The target is the C-terminal domain of a bacterial protein annotated as a peptidase M15A. The site lies mostly near the start of its chain, where short helices and loops present a mix of hydrophobic and polar side chains.

Target sequence: MERLNKINDIDIAPHFKLSEFACPCCKRVMLHPLLLKKLVEFRAIIKKPIYITSGYRCSEYNQKVGGIKSSYHLLGLAADIQVEGVSALDLLEYAEMINFAGIGFYEKKNFLHLDVRPTKLARWRG

The binder is a nanobody, numbered sequentially rather than by an antibody scheme, and it starts as: QVQLQESGGGLVQAGGSLRLSCAASGNIFSIGVMGWYRQAPGKEREFVASILLPDIIKYADSVKGRFTISRDNAKNTVYLQMNSLKPEDTAVYYCAVFMLFVVVTLEDSVYWGQGTQVTVSS

Folding the sequences together gives this model.
């Protein structure tokens, strides 16, 4: 129902809608509350809109985009993000201050992977 | 699989206060965000307030400074303290809960209560 979908696609936290994290393949969504909390904190420091380029991924979509089998996107624990007019290099400093457990720096594609993995901290360049 | 029971609505004079409550029961383990929405006759349902954590709260501009949302996780209950009520606050108030950390469609991501009437007379 169009009205119900409009009502359900509202802000679930300051500056974030659940639909922003949905898998583009299946339109289903999974979002861990800790990821949402840290993204809200991240948004508050940056003071600019955050574009979620990839949130939850179903297994089919994850394979299609070349994601690893153990990707935290499959568990709603990860988001790839960009901020218009801000380089991923500049965003990296803010992401470290928020202390995301996983941070992937993709300089050429100009995005960050951010996750709240329950394991040891991870940092990498894509 | 989640049932929501609102209470606390009623008739009140302008400038008065009401406290709404909404208790969640059933399959409550994946409830993440709790919130309040309202719908006046002939209007679209609109956002009022939502809470994930005590420090992650959002209010509609029209209620900031007058309404306070809180939740008691032990009771799975969300509250809306409404102060300095105005006739334009008259509406049916709906409790909503948003499921997090489960794989759902957007349609299945939210459960709604049946609503409680708030009427503010001048």

All structures and binding outcomes here are computed, not measured. Each step tries one swap on the best design so far.

## Step 1: Leu106→Tyr

Leu106→Tyr, in the binder's CDR3 loop, is predicted to weaken binding. Neither the starting design nor this variant settles into a reliable pose, so contacts cannot explain the difference. Leucine stays.

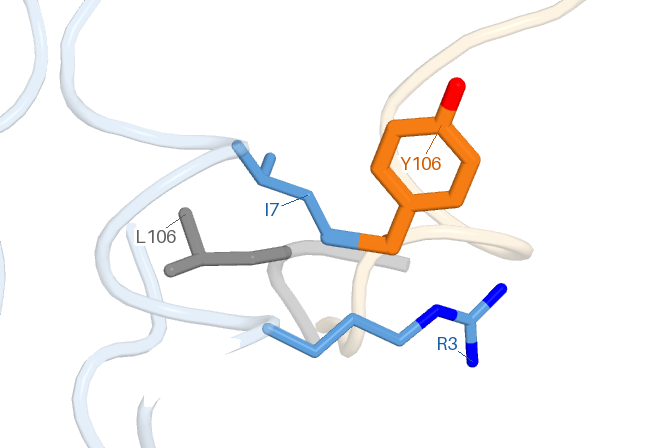
Leu106→Tyr near target Arg3 and Ile7, with the old binder laid onto the new pose, the old side chain gray, the new one orange and target residues blue. Here and below, any dashes link polar atoms that lie close in one sampled model; the discussion ignores those that don't recur across predictions.

## Step 2: Phe101→Gly

With Phe101→Gly, also in CDR3, predicted affinity is much higher. The nanobody now docks convincingly, and Gly101 makes a backbone-to-backbone hydrogen bond with target Leu31. Losing the ring probably lets the two main chains approach, helped by glycine's flexibility. This becomes the best design so far.

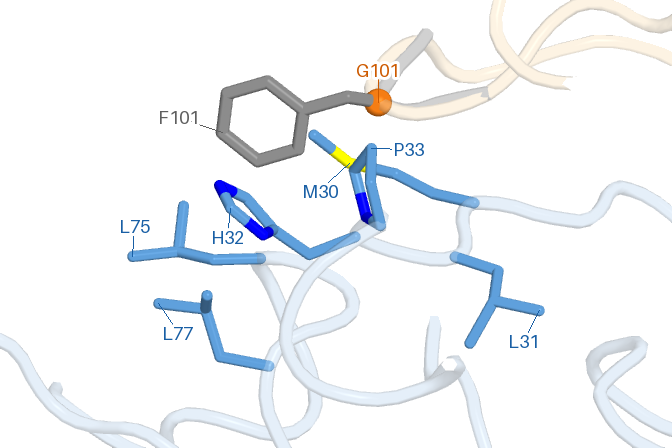
Phe101→Gly beside target Met30, Leu31, His32 and Pro33.

## Step 3: Val102→Tyr

Val102→Tyr, next along the loop, lowers predicted affinity. Both side chains only graze target Val29 and Met30, so the ring adds bulk without new packing. The contacts say little more about the drop, and valine is kept.

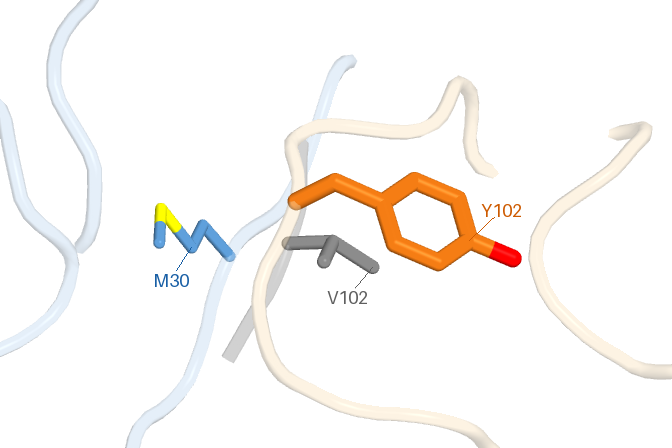
Val102→Tyr beside target Met30.

## Step 4: Val110→Ser

Predicted binding is weaker after Val110→Ser, late in CDR3. Valine rests against target Asn8, whereas serine hydrogen-bonds to it. A bond that must compete with water may be worth less than the packing it replaces. Valine remains.

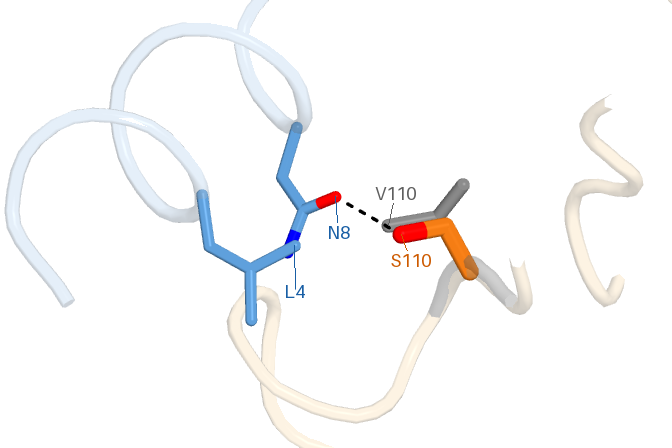
Val110→Ser with target Leu4 and Asn8.

## Step 5: Leu106→Thr

Leu106→Thr is predicted to weaken binding sharply. In the docked design, Leu106 lies against target Leu18 and Ser19, and its backbone hydrogen-bonds to Asn8. With threonine, no reliable pose survives. A short, polar side chain that branches close to the backbone may be unable to hold this part of CDR3 in place. The swap is dropped.

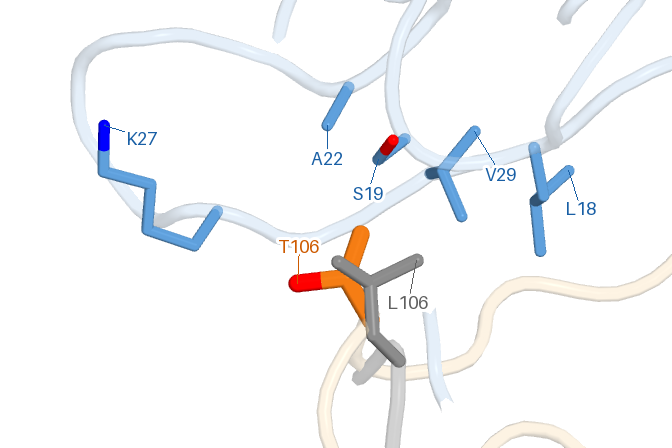
Leu106→Thr near target Leu18, Ser19, Ala22, Lys27 and Val29.

## Step 6: Val103→Leu

Val103→Leu, in the middle of CDR3, raises predicted affinity. Leucine meets the same target residues as valine, Arg28, Met30 and Tyr56, while binder Thr105 loses touch with Arg28. The partners alone don't explain the gain, though a longer side chain may fit them better. Leu103 is carried forward.

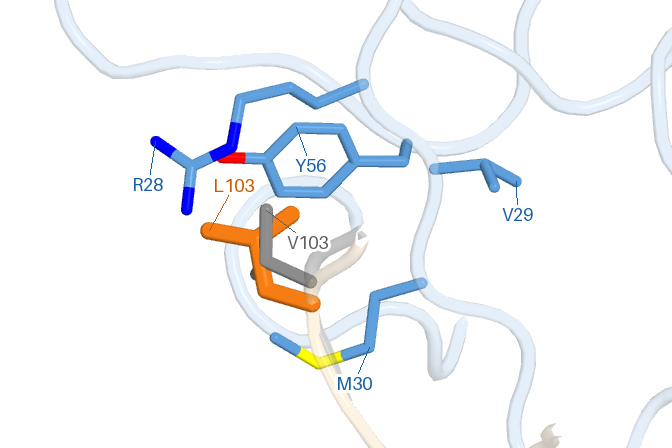
Val103→Leu against target Arg28, Val29, Met30 and Tyr56.

## Step 7: Lys58→Tyr

In CDR2, Lys58→Tyr is predicted to strengthen binding greatly. Lysine forms a salt bridge with target Asp11 and touches Pro14. Tyrosine gives up the bridge and spreads over Ala13, Pro14 and Val40, a nonpolar patch well suited to a ring.

The framework also engages: binder Tyr37 hydrogen-bonds to the backbone of target Asp11, while binder Arg45 and Phe47 meet target Ile10 and Asp11, respectively. Binder Leu52, Leu53 and Ile56 lose contacts with the target helix spanning Leu36 to Val40. The gain may therefore reflect a reseating of the whole nanobody. Tyr58 joins the best design so far.

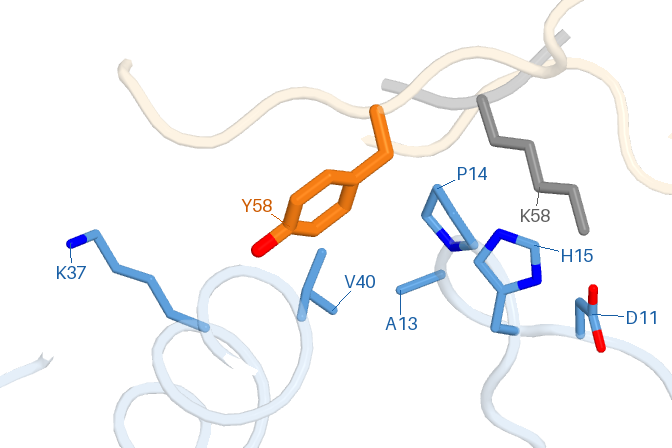
Lys58→Tyr with target Asp11, Ala13, Pro14 and Val40.

## Step 8: Ser109→Thr

Predicted affinity falls with Ser109→Thr in CDR3. Serine only brushes target Leu18, whereas threonine packs against it, and binder Arg45 reaches target Ile7. These added contacts don't account for the loss, a reminder that more contact need not mean a better fit. Serine stays.

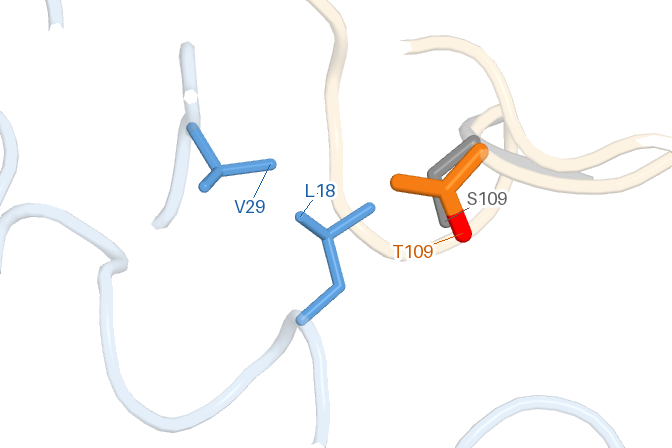
Ser109→Thr near target Leu18 and Val29.

## Step 9: Leu100→Gly

Leu100→Gly, in CDR3, is predicted to weaken binding. Leucine covers target Leu31 and Pro33, while glycine offers a backbone hydrogen bond to Leu31 instead. Binder Leu52 and Phe98 pick up target Leu36 and Leu18, respectively, but apparently cannot make up for the missing hydrophobic side chain. Leu100 is retained.

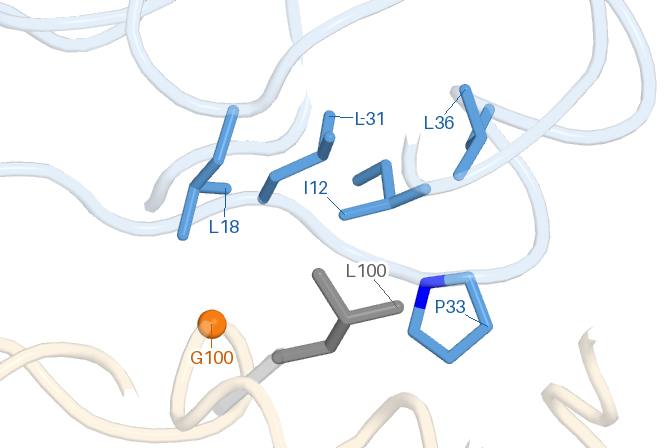
Leu100→Gly among target Ile12, Leu18, Leu31, Pro33 and Leu36.

## Step 10: Phe98→Lys

With Phe98→Lys, near the base of CDR3, predicted affinity is much lower. Both residues lie against target Ile10 and Ile12, but lysine brings a charge to that greasy surface, which is probably costly. Binder Leu106 also loses a backbone hydrogen bond with target Lys27, although binder Leu103 gains target Val29. Phenylalanine stays.

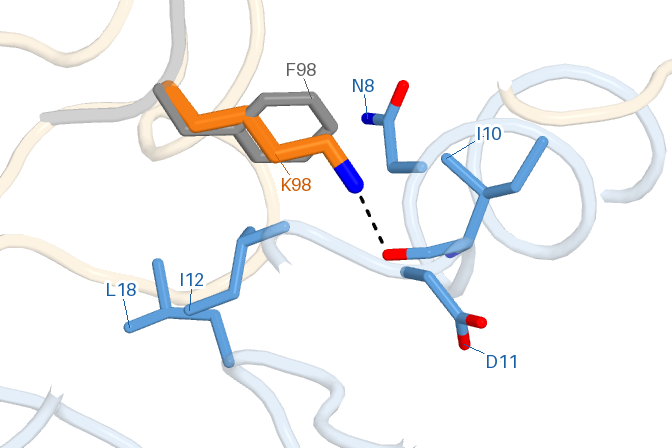
Phe98→Lys beside target Asn8, Ile10, Ile12 and Leu18.

## Step 11: Leu52→Ile

Leu52→Ile, in CDR2, leaves predicted affinity about the same. Isoleucine keeps the contact with target Pro33 and adds Leu36, and binder Arg45 meets target Ile7. This nonpolar spot seems to accept either shape. With no clear gain, leucine remains.

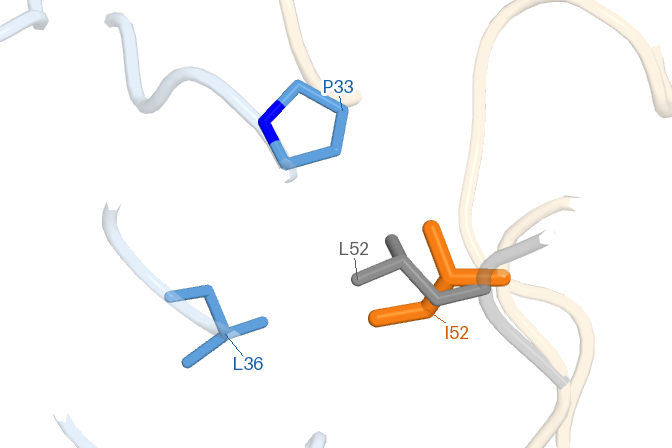
Leu52→Ile against target Pro33 and Leu36.

## Step 12: Ser50→Trp

Predicted affinity is lower with Ser50→Trp in CDR2. Serine hydrogen-bonds to the backbone of target Ile12. Tryptophan loses that bond and lies across Asp11 through Pro14, while binder Phe47 and Tyr58 lose their contacts with Asp11 and Ala13, respectively. The big ring seems to crowd out its neighbours, so serine is kept.

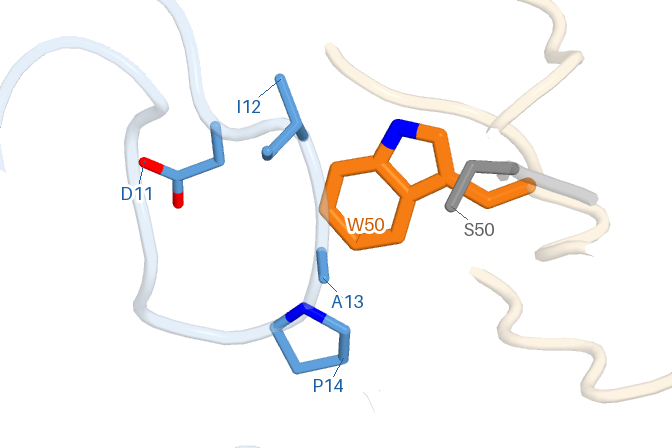
Ser50→Trp over target Asp11, Ile12, Ala13 and Pro14.

## Step 13: Leu103→Asn

Leu103→Asn makes little difference to predicted binding. Asparagine still packs against target Arg28 and Met30, and it hydrogen-bonds to Arg28 and Tyr56. Meanwhile, binder Leu106 loses target Ala22 and its backbone bond to Lys27. Leucine and asparagine both branch farther out than valine, so shape may matter more here than polarity. Leu103 stays.

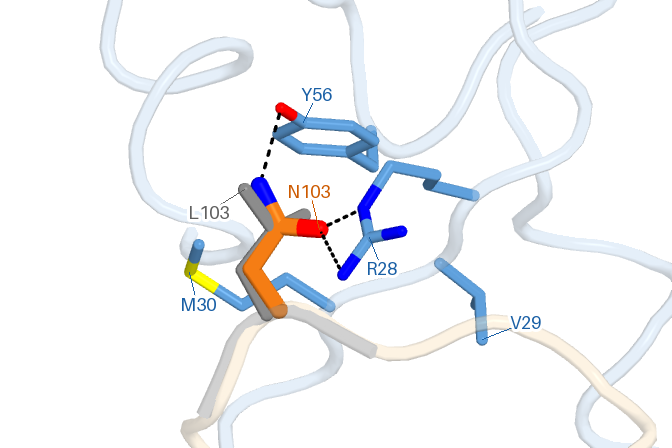
Leu103→Asn with target Arg28, Val29, Met30 and Tyr56.

## Step 14: Leu106→Phe

Predicted affinity is essentially unchanged by Leu106→Phe. Leucine here touches target Ser19, Ala22 and Val29, whereas phenylalanine meets Asn8, Asp9, Leu18 and Ser19. Both keep the backbone bond to Lys27. A large nonpolar residue seems to suffice; tyrosine, which fared worse, carries a hydroxyl and was tried only before there was a reliable pose. Leucine is retained.

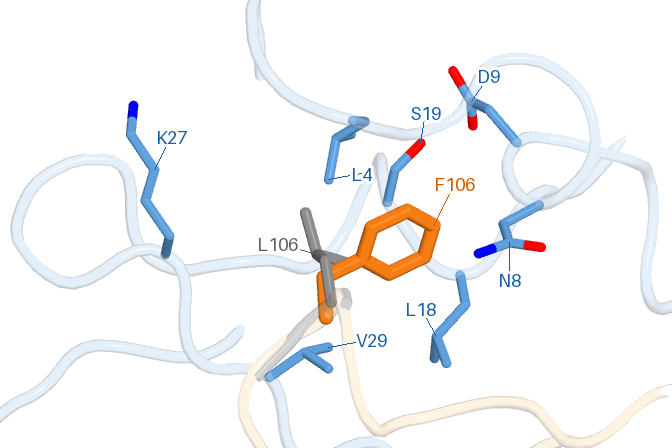
Leu106→Phe among target Asn8, Asp9, Leu18, Ser19, Lys27 and Val29.

## Step 15: Asp108→Asn

Asp108→Asn, in CDR3, is predicted to strengthen binding. Neither residue makes lasting contact with the target, so the effect is probably indirect, with the loss of charge perhaps letting the loop settle differently. Binder Leu106 leaves target Ala22, Lys27 and Val29 and gains Asn5. Binder Leu103 picks up target Val29, and binder Leu52 reaches target Lys37. Asn108 enters the best design so far.

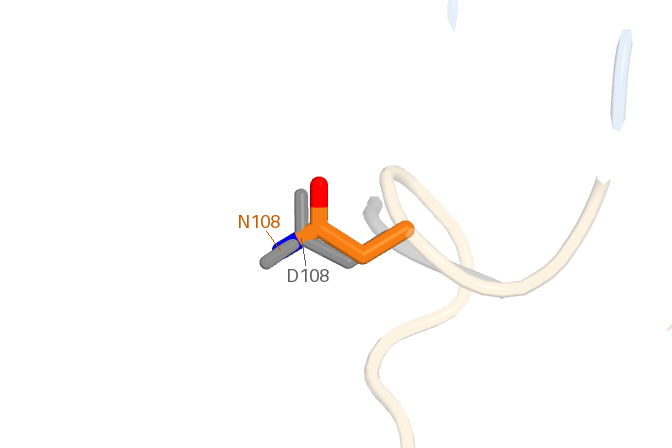
Asp108→Asn, with no target residue close enough to draw.

## Step 16: Met99→Glu

Met99→Glu, in CDR3, lowers predicted affinity. Either residue only skims target Leu18, but binder Leu106 shifts away from target Asn5 and Asn8, losing its backbone bond to Asn8, and moves toward Leu18, Ala22 and Val29. The added negative charge may disturb the loop's arrangement. Methionine stays.

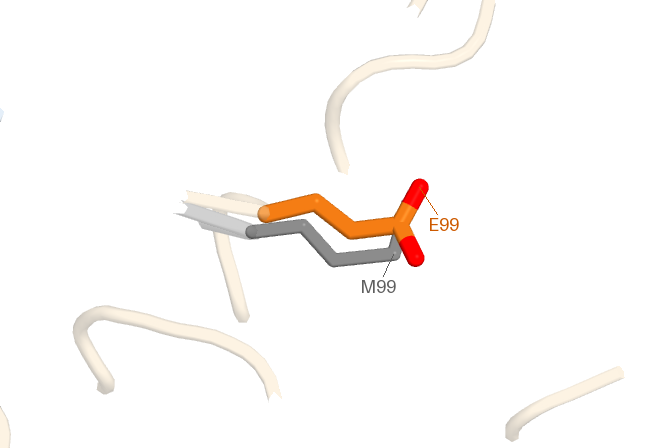
Met99→Glu, with no target residue near enough to show.

## Step 17: Gly101→Tyr

Gly101→Tyr is predicted to weaken binding. Tyrosine rests on target Pro33, which binder Leu100 no longer touches, and the backbone bond to target Leu31 passes from position 101 to Leu100. Binder Leu52 and Leu106 also lose target Lys37 and Asn5, respectively. As with the original phenylalanine, a ring seems to get in the way, and glycine is kept.

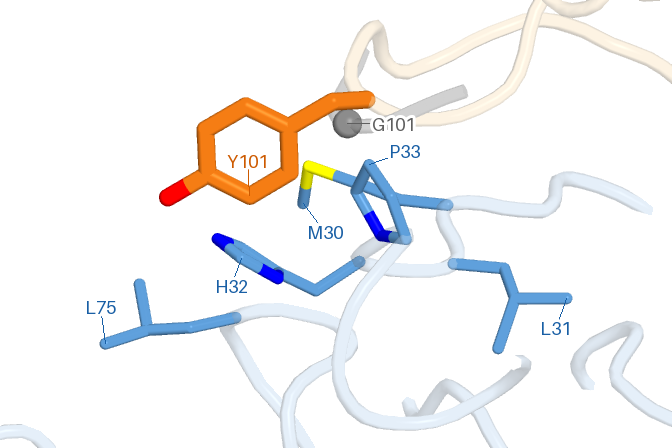
Gly101→Tyr beside target Met30, Leu31, His32 and Pro33.

## The resulting design

The best design overall carries Lys58→Tyr + Phe101→Gly + Val103→Leu + Asp108→Asn. Its predicted affinity is far higher than the start's, and its modelled interface is confident.

Final sequence: QVQLQESGGGLVQAGGSLRLSCAASGNIFSIGVMGWYRQAPGKEREFVASILLPDIIYYADSVKGRFTISRDNAKNTVYLQMNSLKPEDTAVYYCAVFMLGVLVTLENSVYWGQGTQVTVSS

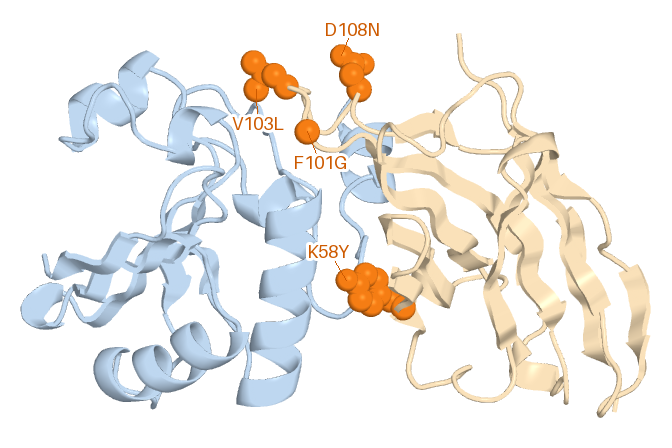
The whole final complex, with the target pale blue, the binder pale orange and the side chains that differ from the start as orange spheres.

## What this target wants

The predictions favor a CDR3 that runs main chain to main chain with the target: binder Gly101 pairs with target Leu31, and binder Val104 with target Val29. Around that pairing, they favor hydrophobic side chains, with Phe98 on target Ile10 and Ile12, and Leu100 on target Leu31 and Pro33. Binder position 103 does equally well with leucine or asparagine against target Arg28, Met30 and Tyr56. Position 106 suits leucine or phenylalanine, valine beats serine at 110, and neutral asparagine beats aspartate at 108.

In CDR2, the models favor tyrosine at 58 over target Ala13, Pro14 and Val40, a small serine at 50 to bond with the backbone of target Ile12, and leucine or isoleucine at 52. The framework contributes too, though no swap tests it: binder Tyr37, Arg45, Phe47 and Trp112 cover the target stretch from Ile7 to Pro14, and binder Glu44 forms a salt bridge with target Lys6.

The predictions disfavor bulky rings at binder positions 50, 101 and 102, lysine at 98, glutamate at 99, glycine at 100, and threonine at 106 or 109.